# Fitting a minibinder to a superoxide dismutase

The target, a superoxide dismutase from Verrucomicrobiota: MDAETMTLHHDKHHAAYVNNLNKAIAPYPDLQKKSLEELLSNLDAVPAEIRTTVRNNAGGHANHSHLWKTLANPGKKPERKLSKEIDEAFGSYDKWKEEMTKCAMGIFGSGWAWFARGKDGKLFIKPYPNQDSPLMEGAKLIYGIDVWEHAYYLKYHNLRSDYVKTCLELSAW

The starting design, an 80-residue minibinder: MTYEELIKETEALYNKARKMKREGKSPSEDKEFLKERTKLMRKIARYIVKESEEGYSEEVEKLEDIAMEMMYNPPDLGNQ

Here is the predicted structure of the unmutated complex.
Amino acid sequence: MDAETMTLHHDKHHAAYVNNLNKAIAPYPDLQKKSLEELLSNLDAVPAEIRTTVRNNAGGHANHSHLWKTLANPGKKPERKLSKEIDEAFGSYDKWKEEMTKCAMGIFGSGWAWFARGKDGKLFIKPYPNQDSPLMEGAKLIYGIDVWEHAYYLKYHNLRSDYVKTCLELSAW
Amino acid sequence: MTYEELIKETEALYNKARKMKREGKSPSEDKEFLKERTKLMRKIARYIVKESEEGYSEEVEKLEDIAMEMMYNPPDLGNQ
């Protein structure tokens, strides 16, 4: 891995998002008590001078926390209720995979493809730029594909599609 | 597992990938290699989840890089 690649990878570390978030909210004890969901779903209540920093770094923290938990404990297959809801919303698990793939491949630049449950209880698949999160809309996270690494690996023309296929094969949420 | 054990297993996996490539094989197309990669990647992720609750360290950061590489760049495993 060359030096430029190592620098880009380091800047995307989960630790960096956590450290930057903690620095930003250090002067605000009330914010330090809030969950990521509370911070992200109510960014207007965050002081204006740190709002963008909180958005980007709480988003990155939330996105990566979910990623590591999903990778760590894959053996919990989708609950039978969720499997039925996927069938109802998308037609089948294979169709759901097609929609996730389409979402991830359609992102220009850096972002995430998220499968989530909205406040209305409905399942959706939606792209989010940079480190934005469905939590900002009050949604609940189910499964996300991080496509920041696509820009990181641009020299491999079809790498994103192979990467997305790998993510879906590892999906056991 | 400890950090040192995870690094040792990573090195073994990467050496296996290098050997496969020298033999004209593609690790990214070998089901058994990918199974081993996935098993190790999950061990690394469990370490990251557990250790990040106590704070972040250089060990956690290095293992994050390794897990992302295993997930995002299978054709290049072992080229580092």
């Amino acid at each position: 891995m060359d030096a430029e690649t190592m620098t880009l990878h380091h800047d995307k570390h989960h630790a960096a998002y956590v450290n930057n978030l903690n620095k930003a909210i250090a002067p605000y004890p009330d914010l330090q008590k809030k969950s990521l969901e509370e911070l992200l779903s109510n960014l207007d209540a965050v002081p204006a001078e740190i709002r963008t920093t909180v958005r980007n770094n709480a988003g990155g923290h939330a996105n990566h926390s979910h990623l590591w938990k999903t990778l760590a404990n894959p053996g919990k297959k989708p609950e039978r209720k969720l499997s039925k809801e996927i069938d109802e919303a998308f037609g089948s698990y294979d169709k759901w995979k097609e929609e996730m793939t389409k979402c991830a491949m359609g992102i220009f630049g850096s972002g995430w493809a998220w499968f989530a449950r909205g406040k209305d209880g409905k399942l959706f698949i939606k792209p989010y730029p940079n480190q934005d999160s469905p939590l900002m809309e009050g949604a609940k996270l189910i499964y996300g594909i991080d496509v920041w690494e696509h820009a990181y690996y641009l020299k491999y023309h079809n790498l994103r599609s192979d990467y997305v296929k790998t993510c879906l094969e590892l999906s056991a949420w | 597992m400890t950090y040192e054990e995870l690094i040792k297993e990573t090195e073994a996996l990467y050496n296996k990938a290098r050997k496969m490539k020298r033999e004209g094989k593609s690790p990214s197309e070998d089901k058994e290699f990918l199974k081993e990669r996935t098993k190790l990647m999950r061990k690394i992720a469990r370490y990251i989840v557990k250790e990040s609750e106590e704070g972040y360290s250089e060990e956690v950061e290095k293992l994050e890089d390794i897990a992302m590489e295993m997930m995002y760049n299978p054709p290049d495993l072992g080229n580092q």

The site is largely helical. The binder's helix 2 lies along the target's W68, L71, A72 and L170. Helix 3 meets W68 too, along with H9, H13 and Y163, and the loop between these helices places the binder's Y56 against the target's H14, A15 and V18.

Every structure and outcome here comes from a prediction model, and no binding was measured. Each round changes the baseline, the best design so far, and is compared with it.

## Helix 3 and the loop before it

What does E to D at position 64 of the binder do? Predicted affinity decreases. From helix 3, E64 rests on the target's W68 and hydrogen bonds to the backbone of H14. Aspartate still touches W68 but makes its hydrogen bond there instead. With the same charge and one less carbon, it may be too short to span the site.

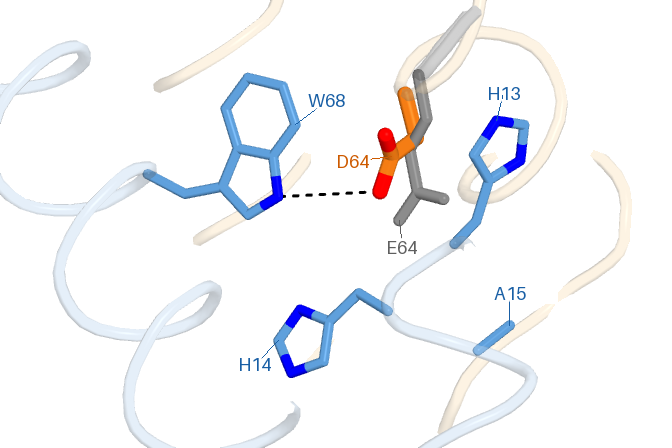
E to D at position 64, near the target's H13, H14, A15 and W68, with the old side chain gray, the new one orange and target residues blue. Dashes in these pictures mark polar contacts in a single prediction; the text counts only contacts that most of the models share.

How about R to M at position 46, Y to L at 56 and N to H at 73 together? The design is predicted to bind worse. In helix 2, methionine stays against the target's A72 but cannot keep arginine's hydrogen bond to its backbone. L56 gives up the target's H14, A15 and V18 for N19, H73 finds no steady partner in the binder's tail, and the binder shifts. The lost hydrogen bonds are a plausible cause, though no single change can be blamed.

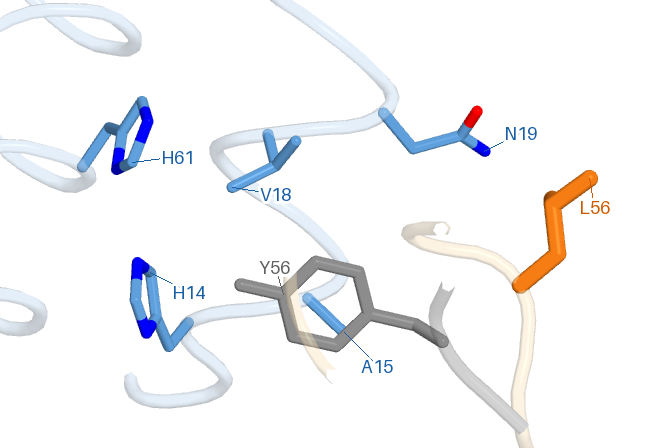
Y to L at position 56, with the target's H14, A15, V18, N19 and H61.

And E to Q at position 64? Computed binding is about the same, so the baseline stays. Glutamine keeps the contact with the target's W68 and drops the hydrogen bond to H14. Taken with the aspartate result, this suggests that length matters here more than charge or that particular bond.

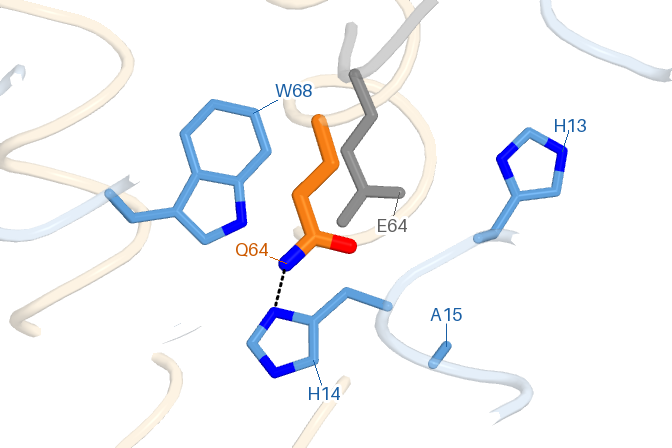
E to Q at position 64, beside the target's H13, H14, A15 and W68.

## Along helices 2 and 3

What happens with R to M at position 37, in helix 2? It is predicted to be harmful. Arginine only grazes the target's T166, and methionine makes no lasting contact. Elsewhere, the binder's T38 loses the target's L170, and its M71 loses Y163. The contacts at position 37 itself do little to explain this.

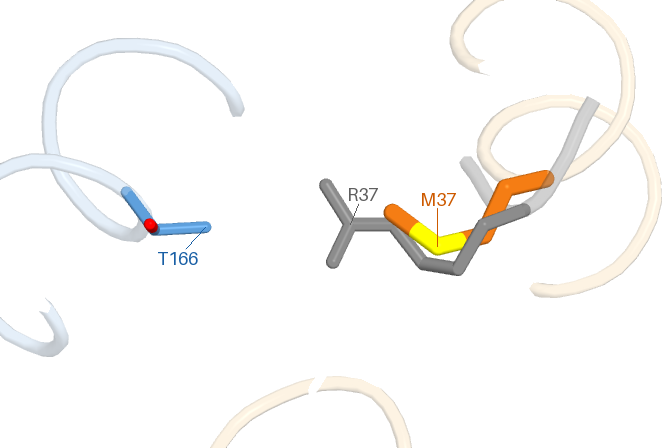
R to M at position 37, near the target's T166.

How does the binder take E to A at position 64, Y to E at 72 and D to Y at 76? Predicted affinity decreases sharply. The original residues hydrogen bond to the target's H14, Y163 and Y156 respectively, from helix 3 and the tail. The variant cannot be placed on the target with confidence, so there are no new contacts to interpret.

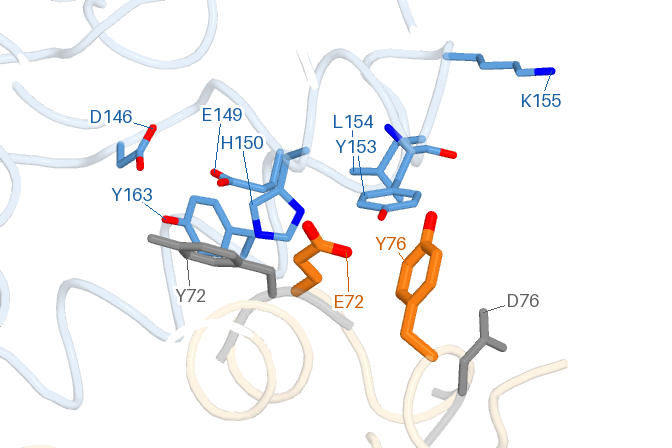
Y to E at position 72 and D to Y at 76, with target residues including H150, Y153 and Y163.

What about R to M at position 42, D to H at 65 and M to H at 68? This is a far poorer predicted binder. In helix 2, M42 still touches the target's P74 but loses arginine's hydrogen bonds to the backbone of L71 and L170. In helix 3, H65 keeps a hydrogen bond to the target's H13 and trades H9 for D11. H68 retains only W68, where methionine also reached H9 and L67. The binder moves, probably under the combined loss of polar anchors and nonpolar packing.

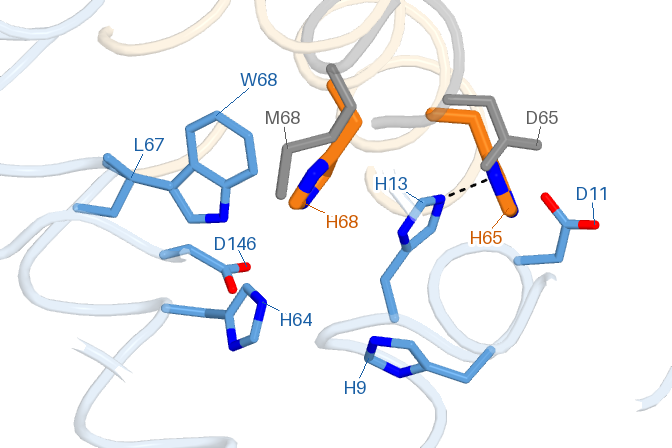
M to H at position 68 and D to H at 65, with target residues including H9, D11, H13 and W68.

Where do R to F at position 46, M to N at 68 and N to V at 73 lead? Computed binding goes down steeply. F46 loses the hydrogen bond to the target's A72 and hardly meets that residue, while N68 only brushes W68. V73 finds the target's M6 as the binder shifts. A short, polar asparagine seems a poor substitute for methionine on this greasy patch, although its effect is not isolated.

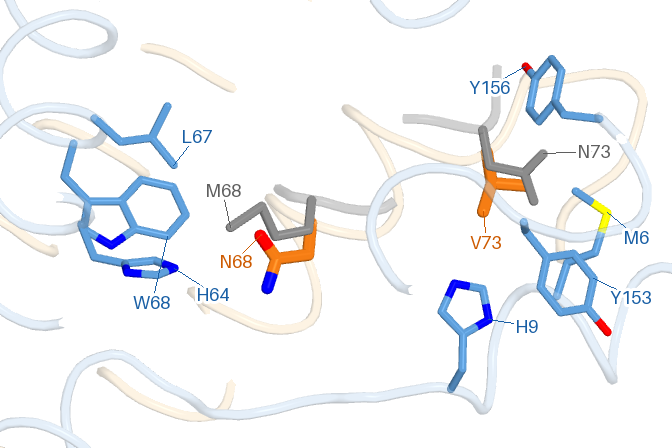
M to N at position 68 and N to V at 73, with target residues including M6, H9, L67 and W68.

What comes of A to I at position 45, V to W at 49 and Y to L at 56? The result is predicted to bind much worse. Both larger helix 2 residues touch more of the target, I45 adding W68 and W49 adding A72. But L56 holds only A15, the binder is displaced, and its T38 and D65 come off the target's L170 and H13. The extra bulk may pry the helix away, or the missing tyrosine may be responsible.

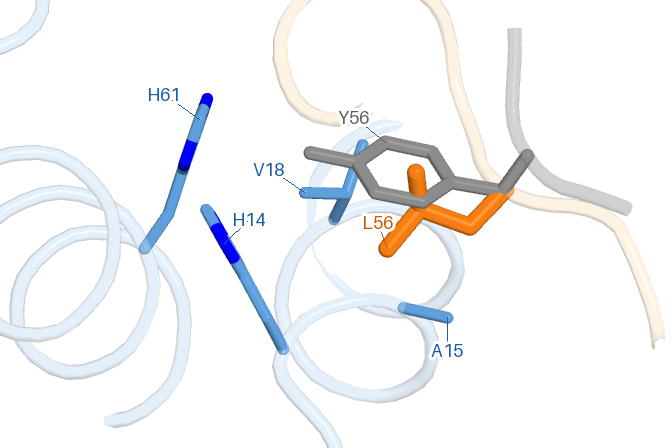
Y to L at position 56, with the target's H14, A15, V18 and H61.

## The connecting loop and the tail

What does Y to R at position 56 do alone? Predicted affinity goes down. Arginine reaches the target's H14 and V18 but loses A15 and the hydrogen bond to H14, and the binder shifts. Tyrosine's flat ring and hydroxyl appear to suit this spot better than a flexible, charged chain or the leucine tried earlier.

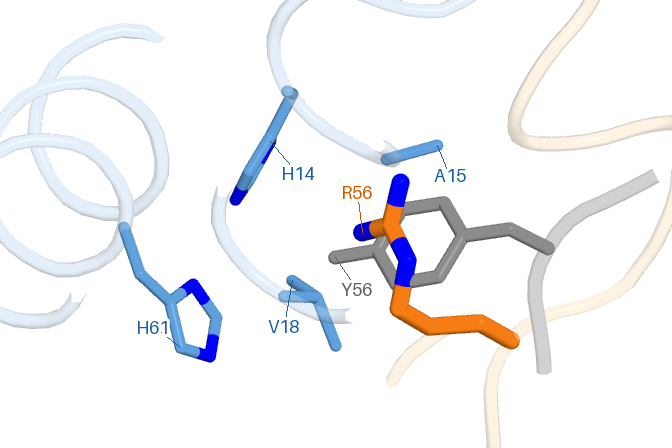
Y to R at position 56, facing the target's H14, A15, V18 and H61.

And D to Y at position 76 by itself? It is predicted to be harmless, with no clear gain, and is not kept. Aspartate's hydrogen bond to the target's Y156 gives way to a glancing touch. The binder resettles, with the backbone of its Y72 bonding to the target's N158. The bond to Y156 looks dispensable, and this change alone does not account for the earlier collapse that included it.

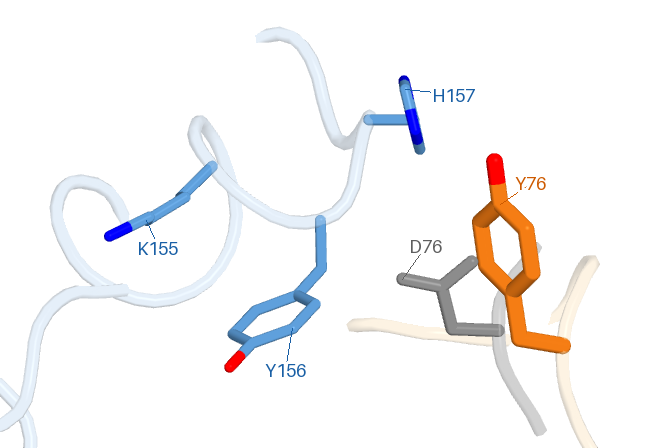
D to Y at position 76, near the target's K155, Y156 and H157.

## Around the target's W68 and H13

How do R to P at position 37, E to R at 64 and M to I at 68 fare? The combination is predicted to be very harmful. E64 and M68 both lie on the target's W68 in the baseline, but the variant has no reliable placement. Proline can disrupt a helix, arginine reverses a charge, and isoleucine has less reach than methionine. Any of these could contribute.

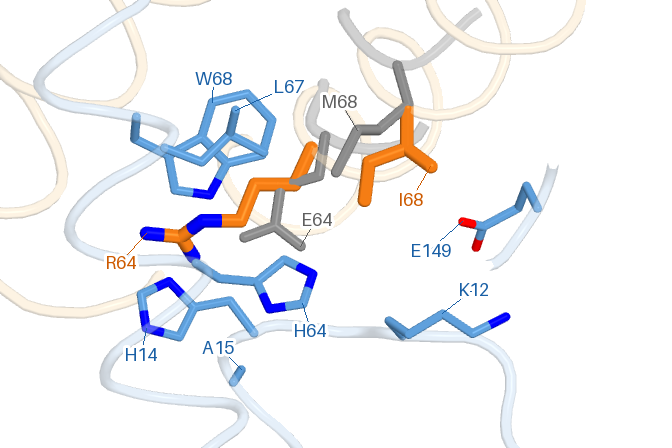
M to I at position 68 and E to R at 64, with target residues including H14, L67 and W68.

What about I to N at position 48, in helix 2? Computed binding falls a long way. Isoleucine sits against the target's W68, whereas asparagine has no steady contact, and the binder's Y56 also loses its hydrogen bond to H14. Since this is the only change, it is good evidence that the tryptophan needs a hydrophobic partner here.

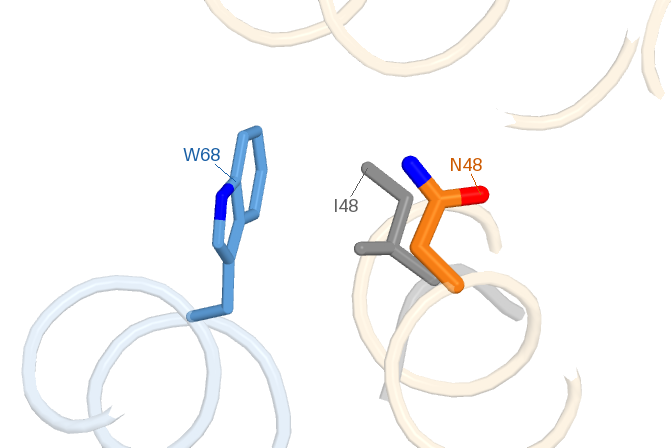
I to N at position 48, next to the target's W68.

What follows from E to Q at position 61, in helix 3? The design is predicted to bind better and becomes the baseline. Glutamine keeps the contact with the target's A15 and adds H13, while the binder's M41 picks up L71. A neutral amide may sit more comfortably than a charge in this partly covered spot. The binder's M68 loses L67, as in several poorer variants, so that contact seems unnecessary.

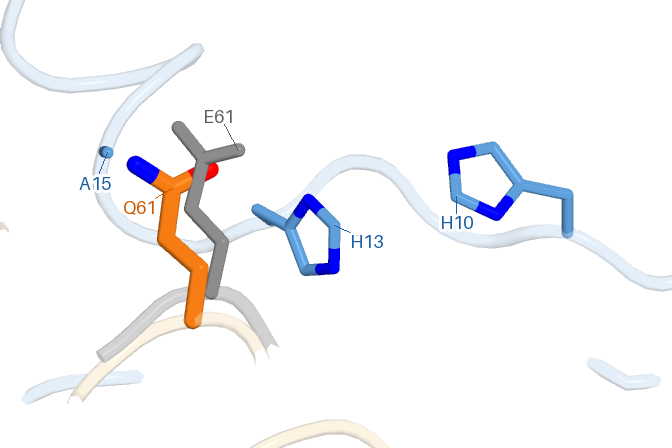
E to Q at position 61, with the target's H10, H13 and A15.

## The end of helix 3 and the rim of the site

With Q61 in place, what does E to F at position 69 do? It gives a poorer predicted binder. Glutamate has no regular partner on the target, while phenylalanine meets M1 and M6. The binder shifts, its I7, T10 and E11 touch the target's N-terminal stretch, and its M41 leaves L71. The added contacts may come at the expense of the main fit.

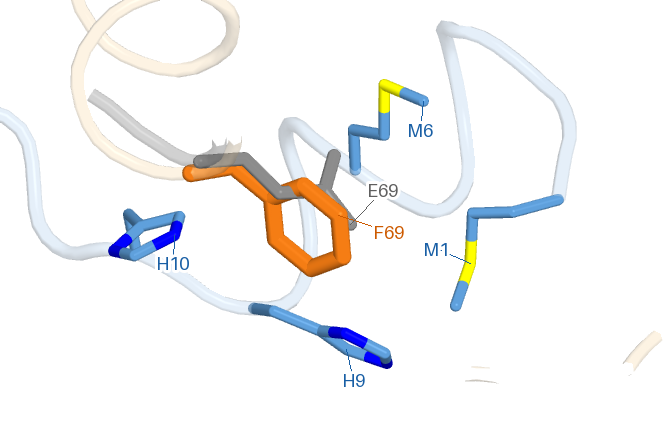
E to F at position 69, with the target's M1, M6, H9 and H10.

How about R to H at position 42, Y to E at 72 and N to L at 73? Predicted affinity increases, and all three join the baseline. H42 keeps the hydrogen bond to the target's L71 backbone and stays against P74 and L170, though arginine's other hydrogen bonds go. E72 trades the target's Y152 for W148 while holding Y163. L73 settles on L8, where asparagine only skimmed T166.

The binder shifts as well, bringing its M68 to the target's H10 and its P74 to L159. Better nonpolar packing along the tail could explain the gain, but the credit belongs to the set. E72 also appeared in a far poorer combination, so context matters.

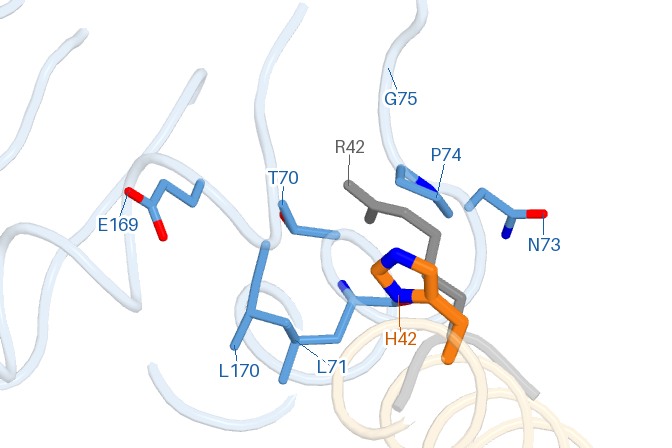
R to H at position 42, with target residues including L71, N73, P74 and L170.

What do E to F at position 69, P to S at 75 and D to L at 76 bring? Computed binding drops heavily, and the baseline stands. None of the old residues has a steady target contact in this baseline. F69 now meets the target's M1, M6 and H9, S75 hydrogen bonds to D162, and L76 touches Y152. Yet the binder's H42, M71 and E72 lose L170, L71 and W148 respectively. As before, F69 accompanies a shift toward the target's N-terminus, though the tail changes may share the blame.

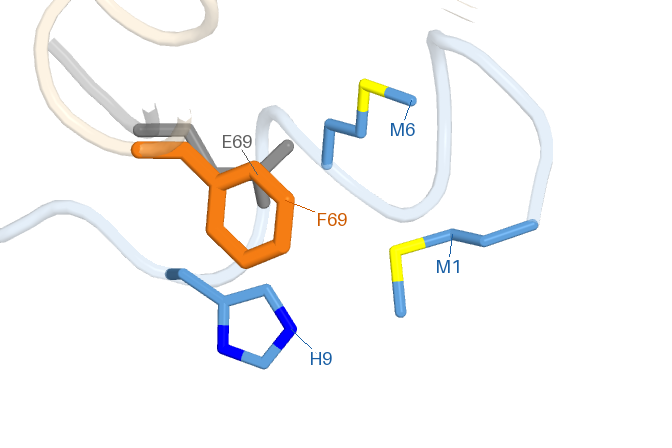
E to F at position 69, near the target's M1, M6 and H9.

## What this target wants

The best design overall carries H42, Q61, E72 and L73. It is predicted to bind far better than the start, with a confidently modelled interface.

Its sequence: MTYEELIKETEALYNKARKMKREGKSPSEDKEFLKERTKLMHKIARYIVKESEEGYSEEVQKLEDIAMEMMELPPDLGNQ

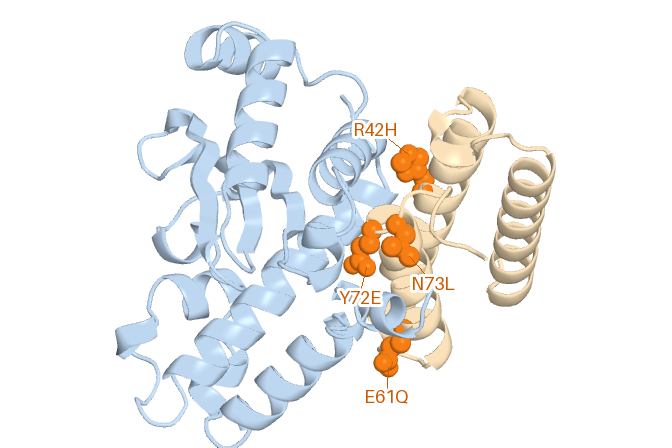
The final complex, with the target pale blue, the binder pale orange and the side chains that differ from the start as orange spheres.

The predictions favor nonpolar cover for the target's W68, supplied by the binder's I48, V49, A67 and M68, with the clearest evidence at position 48. The binder's M41, A45 and M71 continue that surface over the target's L71 and L170.

Around this core, they favor tyrosine at binder position 56, neutral glutamine at 61 and a side chain as long as glutamate or glutamine at 64. R46 and D65 supply hydrogen bonds to the target's A72 backbone and H13, though neither is tested alone. H42, E72 and L73 are favored as a group, and R37 is worth keeping over methionine.

The predictions argue against a small polar residue at 48 and phenylalanine at 69. Less directly, they discourage replacing M68 or enlarging positions 45 and 49. New contacts at the rim are not enough when the binder gives up its fit in the middle.